A binder for this site on corrinoid adenosyltransferase from Bacillota had to satisfy two kinds of chemistry at once. Across the target's helices and loops, charged side chains that need water or a polar partner lay beside hydrophobic ones that favor burial. All structures and outcomes described here came from computational prediction, and none was measured in an experiment.

The target sequence was: MKIYTKTGDKGQTSLYDNSRIEKDSLRVESYGTIDELNSNLGFARNFVEDDGIVKILYDLQRDLFNVAGELATRDRKKFPERIHEGHVTNLEKIIDDYLEKIDKVGKFIIPGSNKASASLHVARTVCRRAERKILALRREEEVSEILIKYVNRLSDVLYTLARYLETELKYVEFQKPSK

The starting minibinder, 70 residues long, was: MKEKLTFEEFVEEYKEEIAEELAMGIDQAETILSDASREGNKKWANEITEELKERARLTAEAMYEDYLEQ

Backbone model:
Amino acid sequence: MKIYTKTGDKGQTSLYDNSRIEKDSLRVESYGTIDELNSNLGFARNFVEDDGIVKILYDLQRDLFNVAGELATRDRKKFPERIHEGHVTNLEKIIDDYLEKIDKVGKFIIPGSNKASASLHVARTVCRRAERKILALRREEEVSEILIKYVNRLSDVLYTLARYLETELKYVEFQKPSK
Amino acid sequence: MKEKLTFEEFVEEYKEEIAEELAMGIDQAETILSDASREGNKKWANEITEELKERARLTAEAMYEDYLEQ
């Protein structure tokens, strides 16, 4: 007789197993996409010459280990380094500091006038995908609202930093969609 | 022979496809609206909202013209 020590690995409960497999897949996708984001921050950090922003990105990468660990832990009480409001407040400070330094344009831009800004825009879009994966997980499992708020704010940080680092703004001209 | 949809019916039927054509614009608009809200910058928020609306209108009209030619 085999004793089940892994949650959701028993094939005898097919509806439960399918639901468990889907939830496990959503959880893996959530923290897997956060890992992808972390890698993209590391990539972007190597193109940034501003030491202040390099430090910001490094510190964000450390935060992302906490985010991923919390998402990977089904019982959140067992993960001691959970994301808290102070993490969100820190992101909001970064946004406020850099938002003052960019032009407020009411037009869409073509992202990435240099490697630093371009890589941060890639990271931004990965961050937005991570948020969507986490929201999908929340529909099935408990997920910290503070963690979700953190990931939401992080995409704003990445946009603001990418905008700050643009050397030239190019705007999107309307092109009729092709068939 | 099946009657063609009106423009309003087309937009409702194909709203997801229209949104896909606008995906980059929607993404930027959501970020800008969040930042504008943080600053209380209504002018910036209104400008990007109007830009998104105009692009959505132009995109939907172009797609409808193609639909009518089928």
């Amino acid at each position: 007789m085999k004793i089940y020590t892994k949650t959701g690995d028993k094939g005898q409960t097919s509806l439960y197993d399918n639901s468990r497999i889907e939830k496990d897949s959503l959880r893996v996708e959530s923290y897997g996409t956060i890992d992808e984001l972390n890698s993209n921050l590391g990539f972007a950090r190597n193109f940034v010459e501003d030491d202040g922003i390099v430090k910001i990105l490094y510190d964000l990468q450390r935060d992302l280990f906490n985010v991923a660990g919390e998402l990977a832990t089904r019982d959140r009480k067992k993960f001691p380094e959970r994301i808290h409001e102070g993490h969100v407040t820190n992101l909001e400070k970064i946004i406020d500091d850099y938002l003052e330094k960019i032009d407020k344009v009411g037009k869409f831009i073509i992202p990435g006038s240099n490697k630093a800004s371009a890589s941060l825009h890639v990271a931004r879009t990965v961050c937005r995908r991570a948020e969507r994966k986490i929201l999908a997980l929340r529909r099935e499992e408990e997920v910290s609202e503070i963690l979700i708020k953190y990931v939401n704010r992080l995409s704003d940080v990445l946009y603001t930093l990418a905008r700050y680092l643009e050397t030239e703004l190019k705007y999107v001209e309307f092109q009729k969609p092709s068939k | 022979m099946k009657e063609k949809l009106t423009f309003e019916e087309f937009v409702e039927e194909y709203k997801e496809e229209i949104a896909e054509e606008l995906a980059m614009g929607i993404d930027q608009a959501e970020t800008i609206l969040s930042d504008a809200s943080r600053e209380g910058n209504k002018k910036w928020a209104n400008e990007i909202t109007e830009e998104l609306k105009e692009r959505a209108r132009l995109t939907a009209e172009a797609m409808y013209e193609d639909y009518l030619e089928q």

Each candidate was made from the parent sequence, meaning the best design up to that point, and compared with it. All mutations were in the binder.

The first candidate, R55P, changed an arginine in helix 2 that rested against target F108 and V172 and hydrogen-bonded to the V172 backbone. The variant was predicted to bind less tightly than the parent sequence and was set aside. It could not be placed reliably on the target. Proline lacks the amide hydrogen that a helical backbone needs, so it probably distorted helix 2.

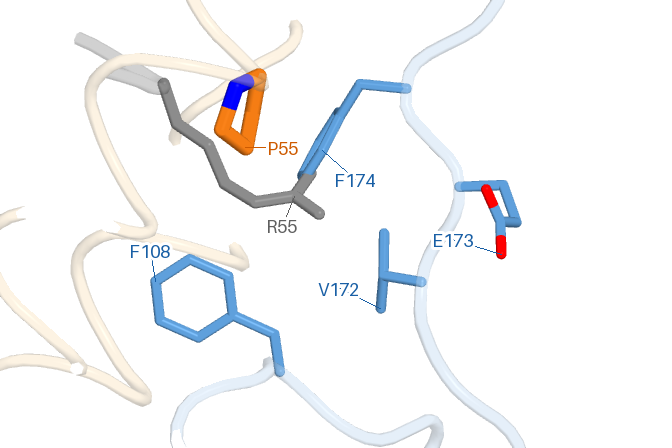
R55P is shown near target F108, V172, E173 and F174, with the old side chain gray, the new one orange and target residues blue. In every panel, a dashed line is a polar contact in that particular model; the discussion ignores those that don't recur across predictions.

E30D shortened a glutamate in helix 1 that formed a salt bridge with target R128. In the prediction it behaved as a binder equivalent to the parent sequence, which was retained. Aspartate made the same salt bridge, suggesting that either length could deliver the charge.

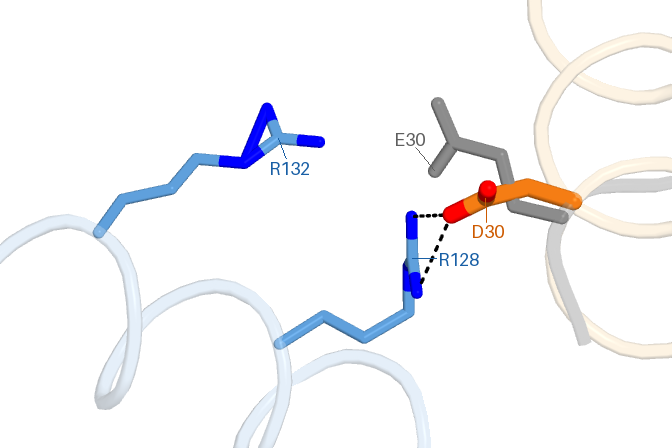
E30D is shown with target R128 and R132.

E47Y put tyrosine in place of a helix 2 glutamate that only grazed target G106. By the computed comparison it probably impaired binding, and it was dropped. No dependable bound arrangement emerged, and the faint original contact did not explain the loss.

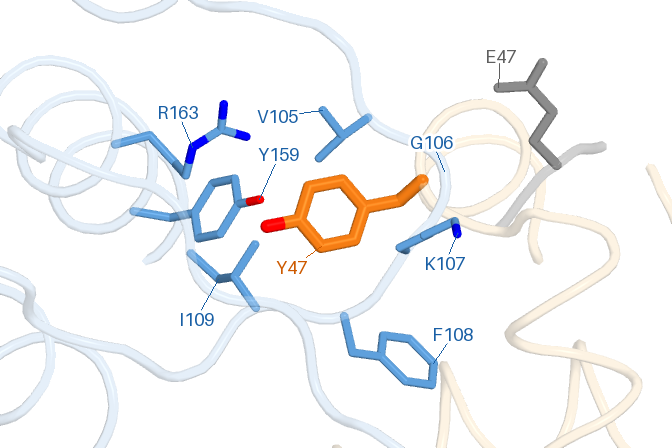
E47Y is overlaid on the parent's pose, near target V105 through I109, Y159 and R163.

G25L added a side chain in helix 1, where glycine had scarcely reached target F108. The prediction placed it above the parent sequence, and it became the new parent. Leucine settled against target F108 and V172, although binder R38 lost its hydrogen bond to the backbone of target E92. The leucine likely filled a hydrophobic gap, and it may also have steadied the helix, since glycine is a poor helix former.

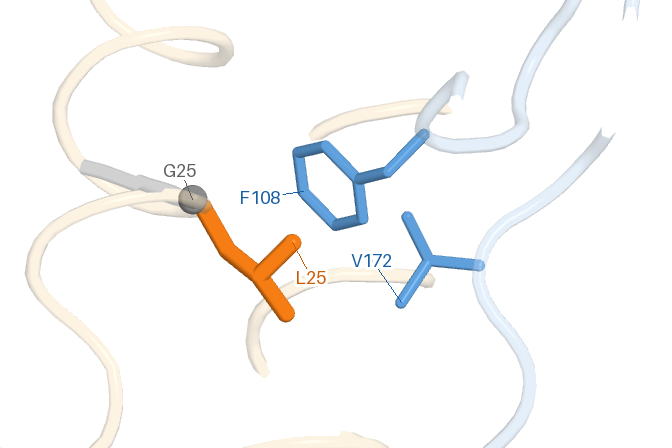
G25L is shown with target F108 and V172.

A29I enlarged a helix 1 alanine that lay against target F108. This variant was expected to bind less tightly than the parent sequence and was not kept. Despite its size, isoleucine made only marginal contact with F108. Elsewhere, binder W44 gained contact with target I102, while binder E39 lost its salt bridge to target K104. A branched side chain may have been too bulky here, shifting the interface.

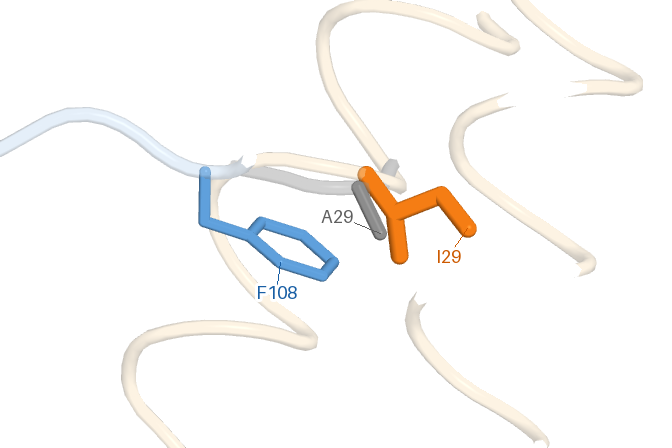
A29I is shown beside target F108.

S34N replaced a helix 1 serine that hydrogen-bonded to target D156. The modelled variant behaved much like the parent sequence, so serine stayed. Asparagine merely brushed D156, which suggested that the hydrogen bond contributed little. Such bonds often bring a small net gain because water can satisfy the same groups.

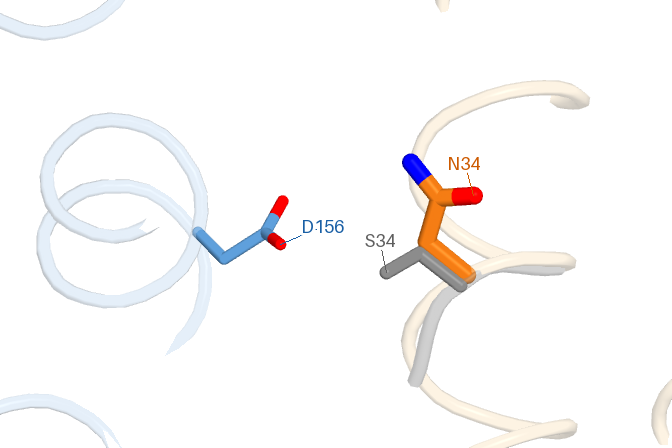
S34N is shown beside target D156.

I48F introduced an aromatic ring in helix 2, where isoleucine lay along target loop residues G106, K107 and F108. The mutation was predicted to impair binding and was discarded. Phenylalanine touched the same residues, so the contacts alone gave no explanation, though a flat ring may have fitted the loop less comfortably.

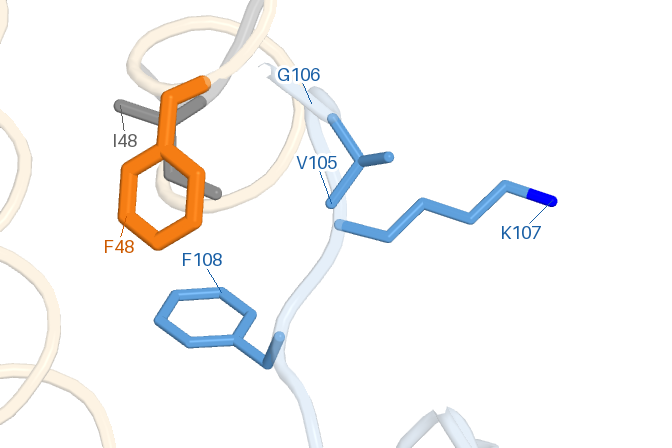
I48F is shown with target V105, G106, K107 and F108.

I48D exchanged that same isoleucine, with its contacts to target G106, K107 and F108, for aspartate. The calculation put it far below the parent sequence, and isoleucine remained. The variant had no trustworthy placement on the target. Burying a carboxylate would cost favorable interactions with water while removing hydrophobic surface. Together with I48F, this suggested that both shape and nonpolar character mattered here.

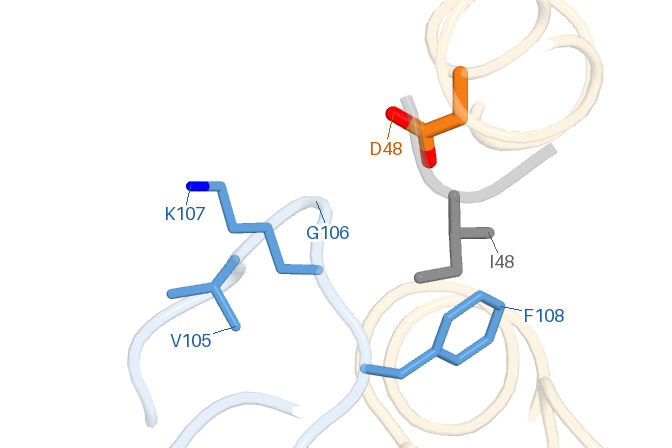
I48D is overlaid on the parent's pose beside target V105, G106, K107 and F108.

R38P changed a helix 1 arginine that leaned on target E92, formed a salt bridge with target D96 and sat near the like charge of target R153. The variant was predicted to bind far less tightly than the parent sequence and was rejected. Its position on the target was unresolved. The likeliest cause was proline disrupting the helix that also presented binder S34, D35 and E39.

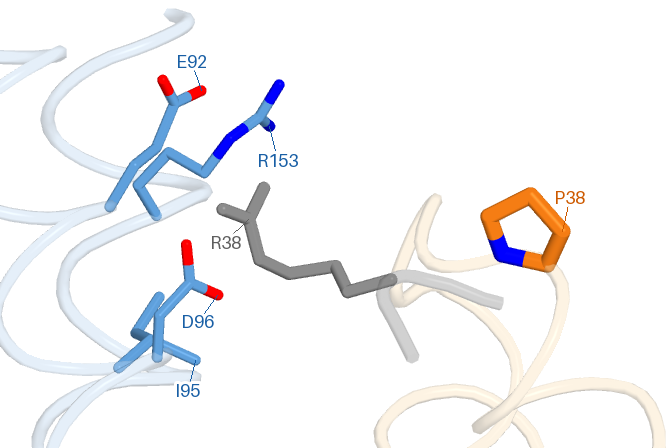
R38P is overlaid on the parent's pose near target E92, I95, D96 and R153.

N41L altered a binder loop asparagine that had only glancing contact with target K104. In the model it behaved as a severely compromised binder, and the parent sequence stood. No reliable complex was obtained, and so slight a contact could not account for the effect. Asparagine can adopt backbone angles that leucine tolerates poorly, so it may have supported the turn between the helices.

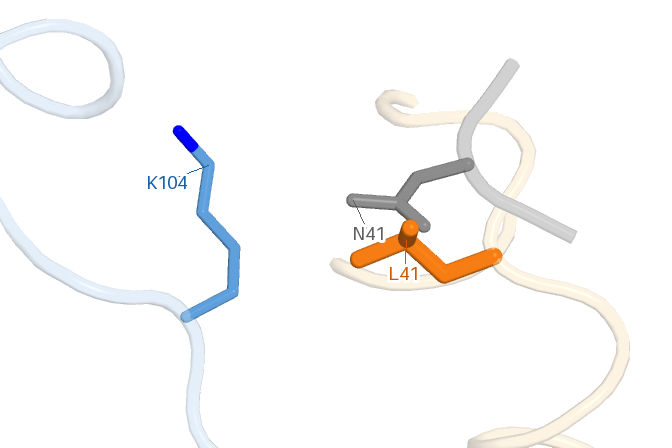
N41L is shown beside target K104.

L58M substituted methionine for a helix 2 leucine that contacted target F174. According to the prediction, it probably made no difference to binding, and leucine was kept. Methionine also lay against F174, apparently supplying a comparable nonpolar surface.

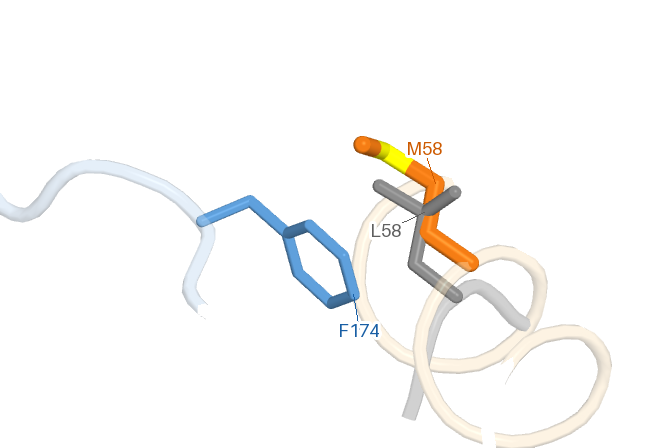
L58M is shown beside target F174.

R38H replaced the arginine that touched target E92 and paired with target D96, close to target R153. The computed result was level with the parent sequence, which stayed unchanged. Histidine contacted target E92, I95 and D96 and hydrogen-bonded to D96, while binder D35 gained a hydrogen bond to target T160. These contacts, with less repulsion from R153, may have offset the missing salt bridge.

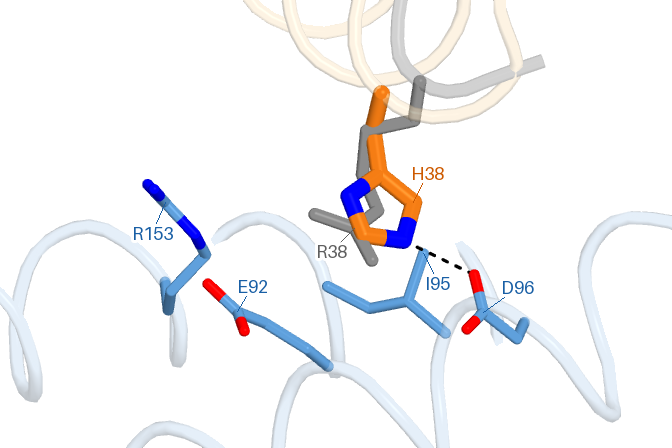
R38H is shown with target E92, I95, D96 and R153.

L25P changed the helix 1 leucine that sat against target F108 and V172. The variant was expected to bind much less tightly than the parent sequence, so leucine stayed. No convincing bound structure was found. Proline probably both removed the leucine's hydrophobic reach and bent the helix just ahead of binder Q28 and A29, which also met target F108.

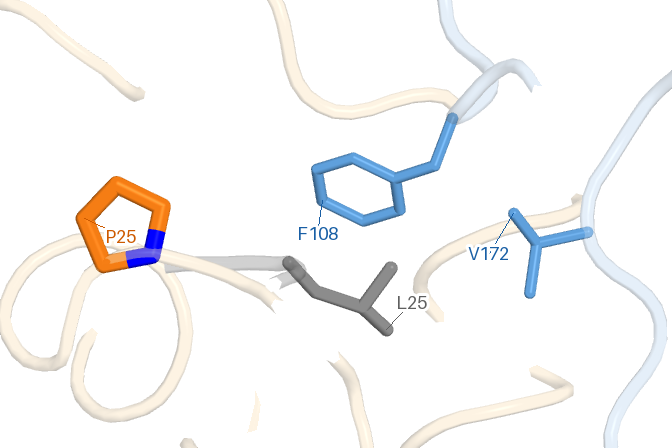
L25P is overlaid on the parent's pose beside target F108 and V172.

R38Y put tyrosine in place of the arginine lying against target E92 and salt-bridged to target D96. It behaved in the prediction as an equivalent binder and was not adopted. Tyrosine contacted target E92 and I95 and hydrogen-bonded to the E92 backbone, and binder D35 again gained a bond to target T160. With histidine and tyrosine both tolerated, positive charge seemed dispensable here, which pointed to the backbone as the problem in R38P.

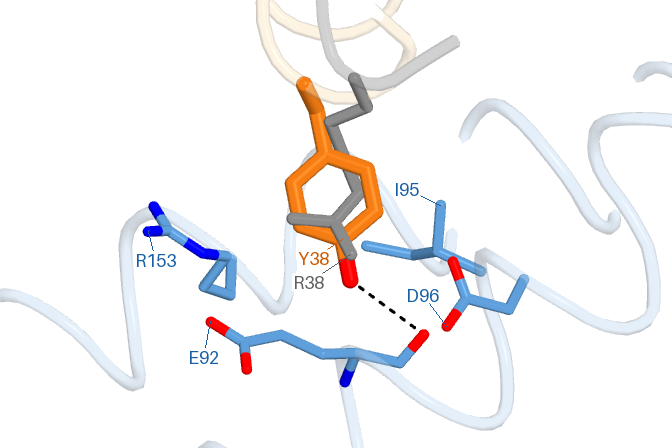
R38Y is shown with target E92, I95, D96 and R153.

W44D replaced a helix 2 tryptophan that rested on target L99 and K104 and hydrogen-bonded to the backbone of target V105. It was predicted to impair binding greatly and was dropped. The variant could not be positioned with any certainty. Aspartate offers neither a broad nonpolar face nor the indole's hydrogen-bond donor, so both roles were probably lost together.

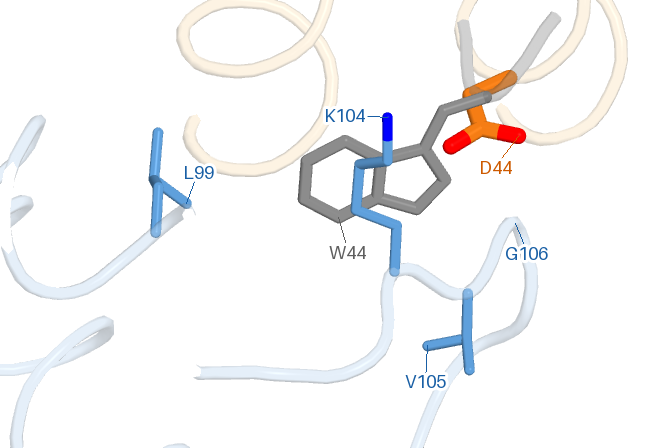
W44D is shown with target L99, K104, V105 and G106.

E65D shortened a helix 2 glutamate that formed a salt bridge with target K176. The calculation placed it level with the parent sequence, and glutamate remained. Aspartate hardly reached the lysine, implying that this ion pair near the binder's end added little.

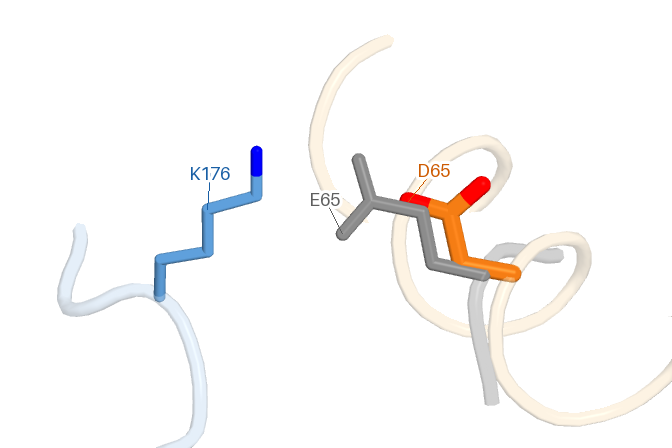
E65D is shown beside target K176.

R55F changed the helix 2 arginine that, in the current parent, hydrogen-bonded to the backbone of target V172 and lay against target F174. The variant was predicted to bind more tightly and became the parent sequence, carrying G25L + R55F. Phenylalanine gave up the hydrogen bond but nestled among target F108, V172, E173 and F174. An aromatic ring likely suited this largely hydrophobic patch better than a flexible, charged side chain, and unlike proline it was compatible with the helix.

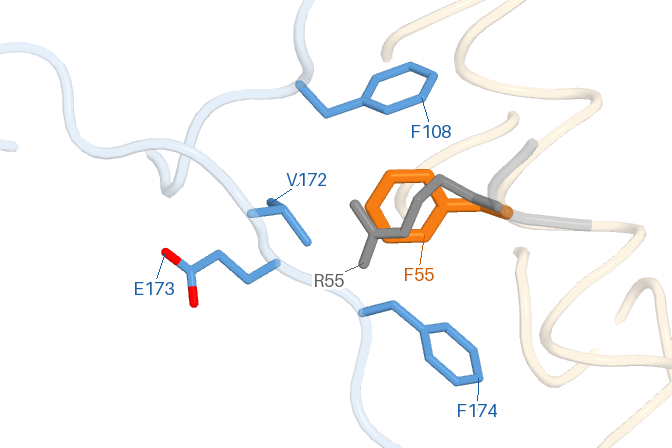
R55F is shown with target F108, V172, E173 and F174.

D35L replaced a helix 1 aspartate that touched target L99 and sat close to the negative charge of target D156. The modelled variant behaved as an improved binder and was carried forward. Leucine contacted target L99, D156 and Y159, while binder I32 lost its contact with Y159. Relief of charge repulsion and better hydrophobic packing probably both helped, although this mutation could not separate them.

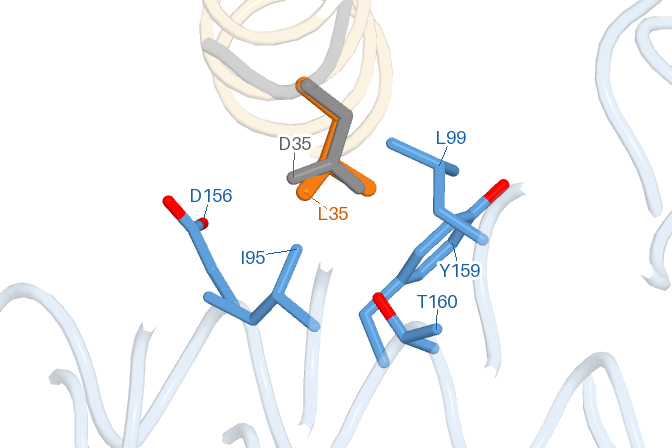
D35L is shown with target I95, L99, D156, Y159 and T160.

The best design overall was G25L + D35L + R55F, which ranked far above the start in predicted binding and had a confidently modelled interface.

Its sequence was: MKEKLTFEEFVEEYKEEIAEELAMLIDQAETILSLASREGNKKWANEITEELKEFARLTAEAMYEDYLEQ

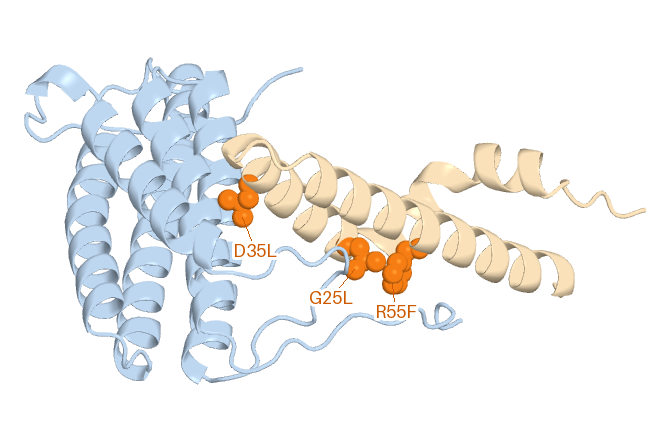
The whole final complex is shown with the target pale blue, the binder pale orange and the side chains of G25L + D35L + R55F as orange spheres.

For this target, the predictions favored well-fitted hydrophobic side chains at two patches. Around target F108, V172 and F174, they preferred leucine at binder position 25, phenylalanine at 55, a small alanine at 29 and isoleucine at 48, with leucine or methionine at 58. Around target L99 and Y159, they favored leucine at binder position 35, alongside a tryptophan at 44 that joined contact with L99 to a backbone hydrogen bond.

The polar contacts that were varied allowed more freedom: binder position 30 accepted either acid, as did 65, while 34 accepted serine or asparagine and 38 accepted arginine, histidine or tyrosine. Binder D27 paired with target R124 and R128, and binder Q28 bonded to the backbone of target I109, but their importance went untested. The predictions disfavored proline in the interface helices, aspartate at binder positions 35, 44 and 48, and extra bulk at 29 or 48. They also favored keeping binder N41 over leucine and E47 over tyrosine, so a residue with little target contact was not necessarily free to change.